# Fitting a nanobody to a helix of HpxZ

How does a binder grip a surface that mixes small, oily side chains with charged ones? This site on the bacterial oxalurate catabolism protein HpxZ poses that problem: a helix sets alanines and leucine among acidic and basic residues, beside a loop that runs into a strand. Our binder is a nanobody with three binding loops, CDR1 to CDR3. Every structure and binding effect here is predicted from modelled interfaces, and none is measured.

The target sequence is: MIAPGDIDAPEVLAELAAIFRDYERALMDNDVAALNRYFWADARVTRYGIADRQWGIDELVAYRAATPAPNFTRSLHHLRLHAFGPDLAVAQVEFLRSDTPLRGFQTQTWARLPEGWRIVAAHVSMIAFEDKA

The starting nanobody is: QVQLQESGGGLVQAGGSLRLSCAASGSISSIYLMGWYRQAPGKQRELVAHSLSTGTTKYADSVKGRFTISRDNAKNTVYLQMNSLKPEDTAVYYCNAEVFLPGKGIKEYWGQGTQVTVSS

Predicted complex (target, then binder):
Amino acid sequence: MIAPGDIDAPEVLAELAAIFRDYERALMDNDVAALNRYFWADARVTRYGIADRQWGIDELVAYRAATPAPNFTRSLHHLRLHAFGPDLAVAQVEFLRSDTPLRGFQTQTWARLPEGWRIVAAHVSMIAFEDKA
Amino acid sequence: QVQLQESGGGLVQAGGSLRLSCAASGSISSIYLMGWYRQAPGKQRELVAHSLSTGTTKYADSVKGRFTISRDNAKNTVYLQMNSLKPEDTAVYYCNAEVFLPGKGIKEYWGQGTQVTVSS
């Protein structure tokens, strides 16, 4: 049972914020090795993308190898990080790309495994959405 | 709350070296990124270098190979070692820190700036 005092520990959130920032760098640089390393190396990992789906690390590795480098920029908005104990976290962010009026929504579930923090599940969508605030 | 105190700026001849220091105090366990920006007169503030708490660093292309960012965790201090200085490195250098606050998102903190002047 996770006690309230074990939710959002500052040092755990700082760890996650640093990892999330580096994930964004890796994505925009198309750093395939770093992107693959951030995902759980297991058949049970999942990614639901904007127009695709990967089940298991082999499909993720193939997806990253086949995906061209971004030819757009993106800005991040409304970053939400929550840690539930020292080893489980959710990261959510909205993004805007320079090449479309659609707004992106990204959710990642992170787990601290023996090899470090890894994404165990990811979901990304883009929809027509107007942020009034 | 995070407070940042810079030191180490000054006047130096081209080809020389300086080391900037930035000491952090306050809620320092929440800091996930520390770095240096610079602003020359009439120009926009630009990133020079930053260091993530994970150890990953980033440098502006104009300073790669000449500048090195490092940390001394015992002193809660980040350093910028600037070698092979050029007149175009002349600027006010600002220490920067980023924290993540639940419910508020990313919060940035800035030092007051320290002048670096490189004479030809």
């Amino acid at each position: 049972m996770i006690a309230p005092g074990d939710i959002d520990a500052p040092e755990v959130l700082a760890e996650l914020a640093a990892i999330f920032r580096d994930y964004e760098r890796a994505l925009m640089d198309n750093d395939v090795a770093a992107l693959n390393r951030y995902f759980w190396a297991d058949a049970r990992v999942t990614r639901y993308g904007i127009a695709d789906r990967q089940w298991g690390i082999d499909e993720l590795v193939a997806y990253r190898a086949a995906t061209p480098a971004p030819n757009f920029t993106r800005s991040l908005h409304h970053l939400r990080l929550h840690a539930f104990g020292p080893d489980l976290a959710v990261a959510q962010v909205e993004f805007l790309r320079s090449d479309t009026p659609l707004r992106g929504f990204q959710t990642q579930t992170w787990a601290r495994l023996p090899e470090g923090w890894r994404i165990v599940a990811a979901h990304v969508s883009m929809i027509a959405f107007e942020d009034k605030a | 709350q995070v407070q940042l105190q810079e030191s180490g700026g000054g006047l130096v001849q081209a080809g020389g070296s300086l080391r900037l220091s930035c000491a952090a105090s306050g809620s320092i366990s929440s800091i996930y990124l520390m770095g240096w920006y610079r602003q020359a007169p009439g120009k926009q503030r630009e990133l020079v270098a930053h260091s993530l708490s994970t150890g990953t660093t980033k440098y502006a292309d104009s300073v790669k190979g000449r500048f090195t960012i490092s940390r001394d965790n015992a002193k809660n201090t980040v350093y910028l070692q600037m070698n092979s200085l050029k007149p175009e490195d002349t600027a006010v250098y600002y220490c920067n820190a980023e924290v993540f606050l639940p419910g508020k998102g990313i919060k940035e903190y800035w030092g007051q700036g320290t002048q670096v002047t490189v004479s030809s």

Numbering runs sequentially along each chain, without an antibody scheme. Each trial alters the working design, meaning the best one so far.

## Along the helix and the neighbouring strand

Is the S29I variant a poorer binder than the starting design? Yes, it is predicted to be much poorer. The binder's Ser29, in CDR1, only grazes the target's Pro10, Glu11 and Ala14. With isoleucine, no reliable bound arrangement emerges, and those light contacts do not explain why.

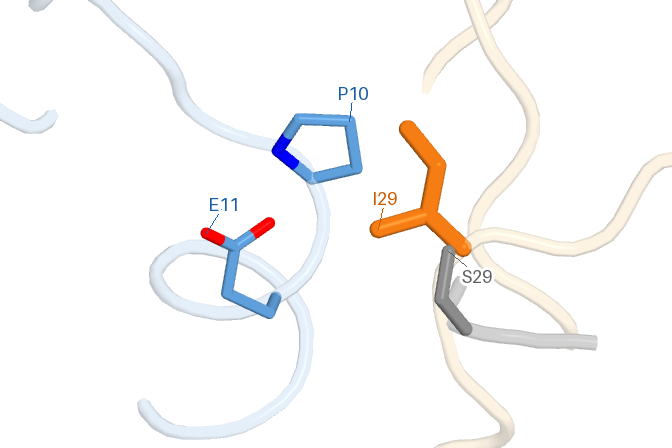
S29I is overlaid on the earlier pose near Pro10 and Glu11, with the old side chain gray, the new one orange and the target's residues blue. Throughout, dashed lines are the polar contacts of just the one model drawn; a bond that most other predictions lack is treated as absent in the text.

Does F100Y strengthen the hold on the target? Yes, predicted binding improves. In CDR3, Phe100 lies against the target's Leu13, Leu79, Arg80 and Leu81. Tyrosine keeps that packing and adds hydrogen bonding to the backbone of Leu79 and Leu81, presumably through its hydroxyl. Tyr100 joins the working design.

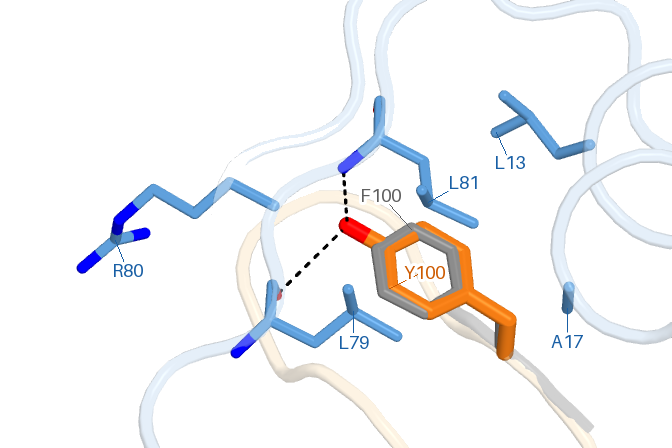
F100Y is shown with the target's Leu13, Ala17, Leu79, Arg80 and Leu81.

Does T54A come out better, worse or tied? Far worse, by prediction. Thr54 in CDR2 makes only glancing contact with the target's Glu15, Ala18 and Ile19, yet the alanine variant cannot be placed with confidence. Threonine may help shape its own loop.

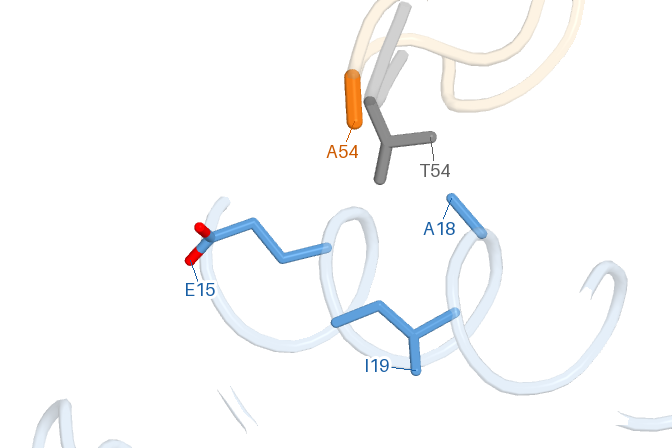
T54A is overlaid on the earlier pose beside the target's Glu15, Ala18 and Ile19.

Is a variant with both S53N and G103E a poorer binder? No, it is predicted to bind better. Ser53 in CDR2 brushes the target's Ala14 and Ala18, whereas asparagine's longer reach comes with a hydrogen bond to the Ala14 backbone. Position 103 in CDR3 has no lasting target contact as glycine or glutamate. The new bond is a plausible cause, but neither swap is tested alone. Both carry forward.

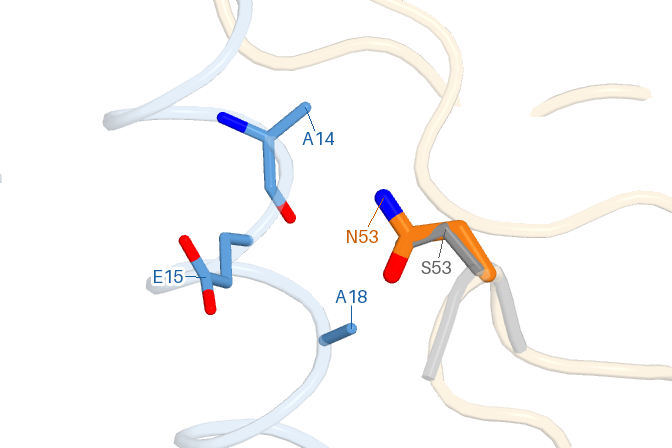
S53N is shown with the target's Ala14, Glu15 and Ala18.

## CDR3 and its partners

Does E98I tighten the nanobody's grip? No, predicted binding is much weaker. The binder's Glu98 forms a salt bridge with the target's Arg21, and the isoleucine variant finds no convincing pose. A hydrocarbon side chain cannot balance arginine's positive charge, which likely explains the loss.

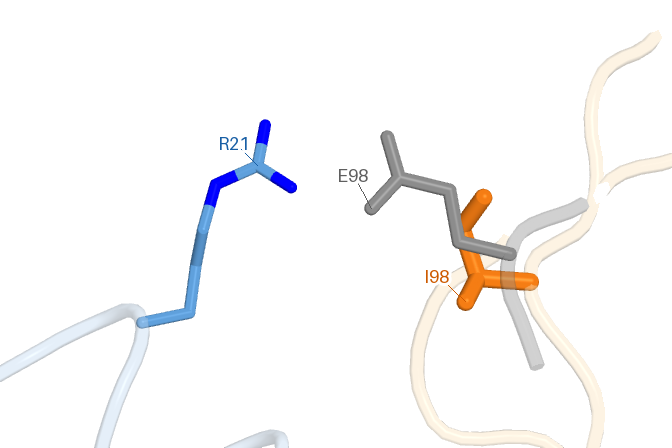
E98I is overlaid on the earlier pose next to the target's Arg21.

Is Y100G a gain, a loss or a tie? A large predicted loss. Glycine removes the ring that rests on the target's Leu13 and Leu79 to Leu81, along with the hydroxyl available to their backbone. It may also loosen CDR3, and the modelled complex becomes unreliable.

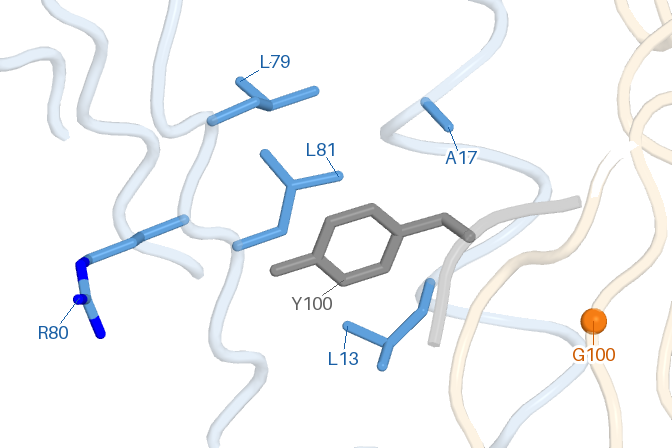
Y100G is overlaid on the earlier pose among the target's Leu13, Ala17, Leu79, Arg80 and Leu81.

## The helix face and its borders

Do I31W and T54M together make a poorer binder? Yes, far poorer in the model. Position 31 in CDR1 just skims the target's Ala14, whether as isoleucine or tryptophan. Met54 trades threonine's light touch on Ala18 and Ile19 for packing against Glu15, while the binder's Asn53 loses its backbone hydrogen bond. The added bulk may shift the loops, though neither swap can be blamed alone.

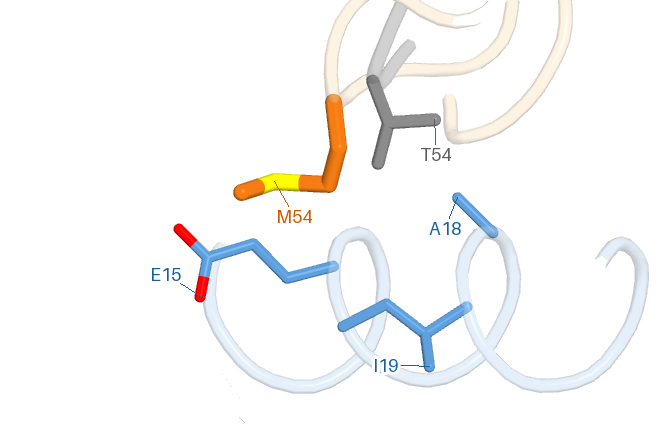
T54M is shown with the target's Glu15, Ala18 and Ile19.

Does pairing Y32H with I106L strengthen binding? No, it is expected to weaken sharply. Tyr32 in CDR1 covers the target's Ala14, Ala17 and Ala18, and Ile106 in CDR3 leans on Leu79. The variant has no dependable pose. Histidine's smaller, more polar ring may cover the alanines poorly, or leucine's different branching may fit less well.

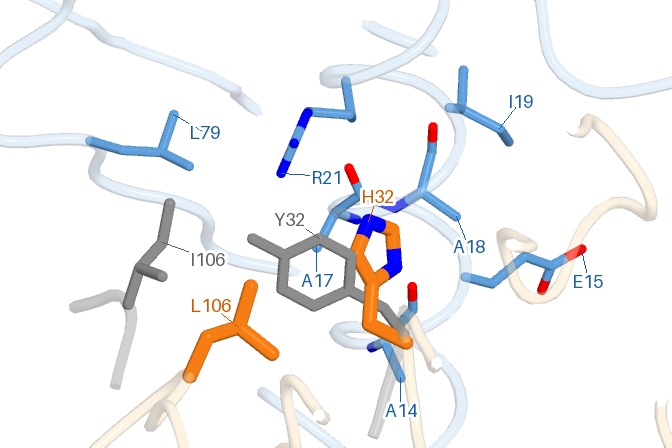
Y32H and I106L are overlaid on the earlier pose near the target's Ala14, Ala17, Ala18 and Leu79.

Is S29I better, worse or tied on the current working design? Better, the prediction says. Where serine only grazes the helix, isoleucine packs against the target's Pro10 and Glu11, whose ring and side-chain carbons offer nonpolar surface. The same swap fared badly before the binder had Tyr100, Asn53 and Glu103. Perhaps it helps only once the rest is well anchored. Ile29 is kept.

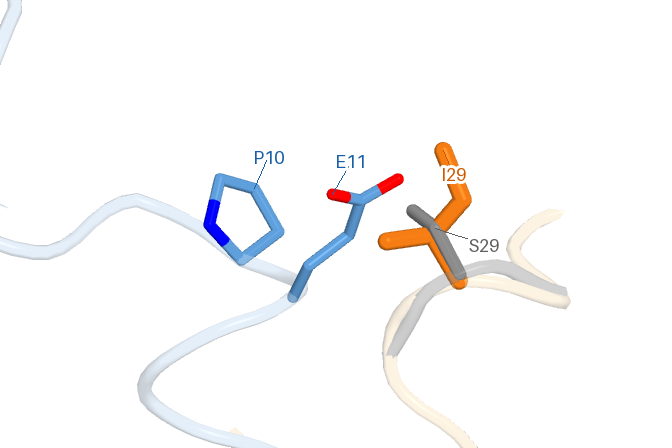
S29I is shown with the target's Pro10 and Glu11.

Is the variant carrying I29S and Y100F a poorer binder? Yes, predicted binding falls. Ser29 still meets the target's Glu11 but gives up Pro10. Phe100 keeps the leucine contacts and also touches Ala17 and Arg80, but loses the backbone hydrogen bonding. This trial cannot apportion the loss, though it reverses swaps that each helped separately.

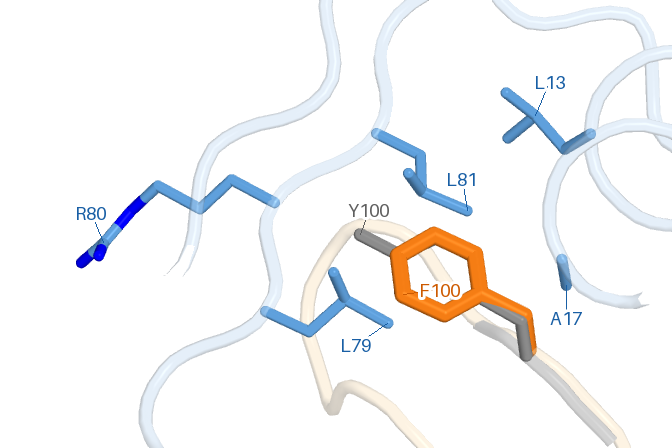
Y100F is shown with the target's Leu13, Ala17, Leu79, Arg80 and Leu81.

## CDR1, CDR2 and their neighbours

Does S30T firm up the interface? No, binding is predicted to weaken. Ser30 in CDR1 lightly touches the target's Pro10 and Ala14. Threonine packs on Ala14, and the binder's Tyr32 gains contact with Arg21. However, Ile29 loses the target's Glu11 and Asn53 loses its hydrogen bond, suggesting that one extra methyl group disturbs the fit nearby.

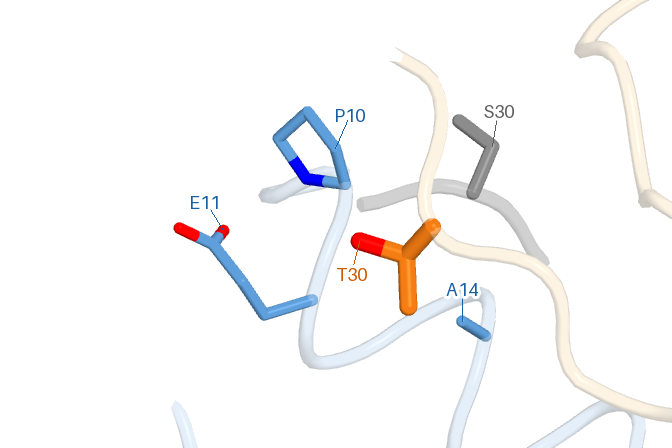
S30T is shown with the target's Pro10, Glu11 and Ala14.

Does N53D win, lose or tie? It loses heavily in the prediction. The binder's Asn53 bonds to the target's Ala14 backbone, and with aspartate no trustworthy pose appears. The shapes are similar, but a carboxylate cannot donate a hydrogen bond to a carbonyl as an amide can. The target's Glu15 may also repel it.

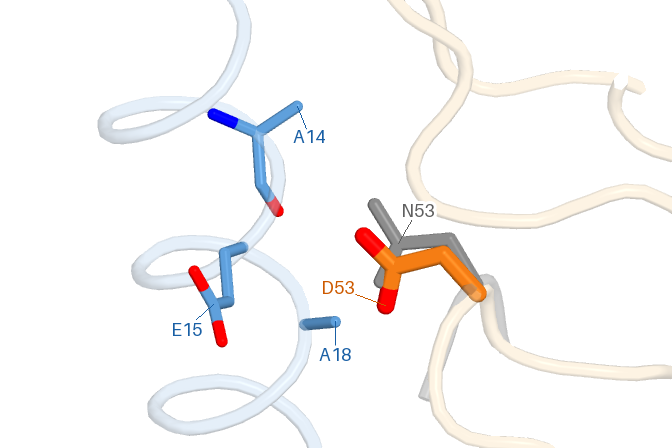
N53D is overlaid on the earlier pose by the target's Ala14, Glu15 and Ala18.

Is the L52F variant a poorer binder? Yes, it is computed to be much poorer. Leucine and phenylalanine at this CDR2 position both rest on the target's Ala18 and Arg21, so the contacts leave the drop unexplained. The larger, rigid ring may simply fit awkwardly.

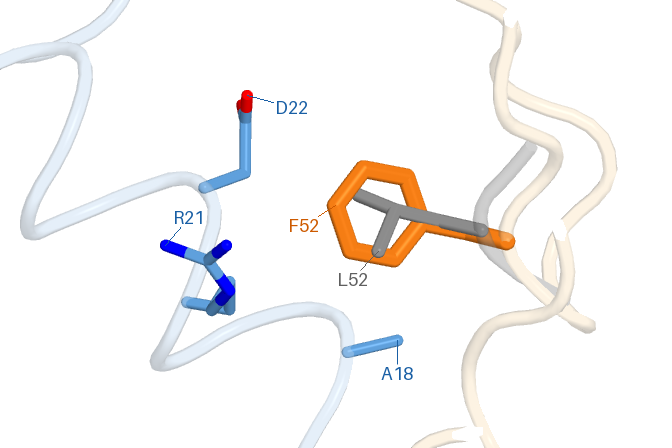
L52F is shown with the target's Ala18, Arg21 and Asp22.

Do Y32K and I106Y together strengthen the hold? No, predicted binding drops steeply. The binder's Tyr32 lies across the helix alanines and Ile106 against the target's Leu79, and replacing both leaves no credible pose. Lysine brings a charge to a nonpolar patch, while tyrosine may crowd Leu79. Either could be responsible.

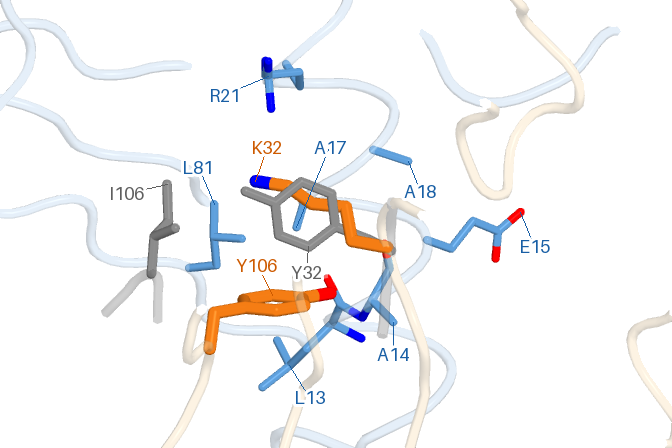
Y32K and I106Y are overlaid on the earlier pose near the target's Leu13, Ala14, Ala17, Ala18 and Leu81.

Does L33P turn out better, worse or level? Much worse, as modelled. Leu33 in CDR1 scarcely reaches the target's Arg21, yet the proline variant has no clear placement. Proline restricts the backbone and lacks an amide hydrogen, so it may distort the segment supporting the binder's Tyr32.

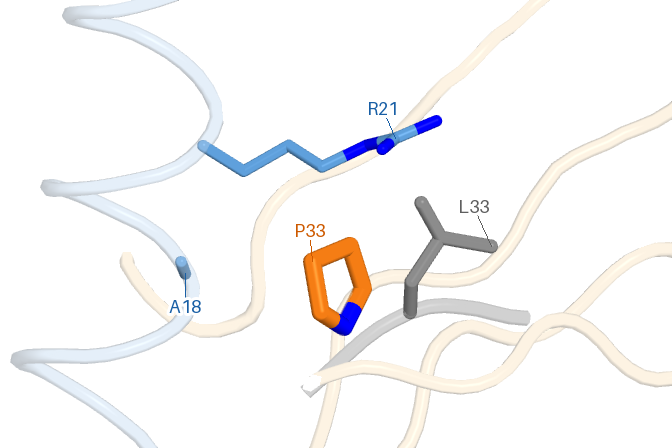
L33P is overlaid on the earlier pose near the target's Ala18 and Arg21.

## What this surface asks of a binder

The best design carries S29I, S53N, F100Y and G103E. It is predicted to bind far better than the start, with moderate confidence in its interface.

Its sequence is: QVQLQESGGGLVQAGGSLRLSCAASGSIISIYLMGWYRQAPGKQRELVAHSLNTGTTKYADSVKGRFTISRDNAKNTVYLQMNSLKPEDTAVYYCNAEVYLPEKGIKEYWGQGTQVTVSS

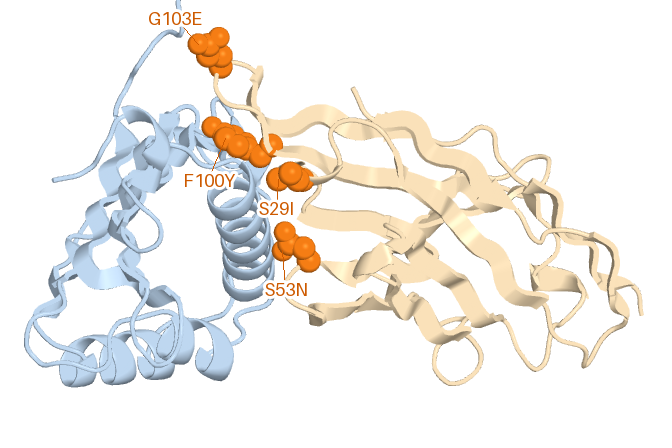
The final complex shows the target in pale blue, the binder in pale orange and the side chains changed from the start as orange spheres.

The predictions favor nonpolar packing secured by well-placed polar groups. Binder position 100 suits tyrosine, which covers the target's leucines and bonds to the backbone of Leu79 and Leu81. Position 98 wants an acid facing Arg21, and position 53 an amide reaching the Ala14 backbone. With these in place, isoleucine at 29 adds packing on Pro10 and Glu11.

They also favor keeping the binder's Leu52 against Ala18 and Arg21, Tyr32 over the alanines and Ile106 against Leu79, although the last two are only ever changed together. The binder's Pro102, which rests on Leu13, goes untested.

The models argue against extra bulk at binder positions 30 and 52, a negative charge at 53, proline at 33, and trimming the side chain at 54 or 100. A new contact appears to be a poor trade when it displaces a backbone hydrogen bond.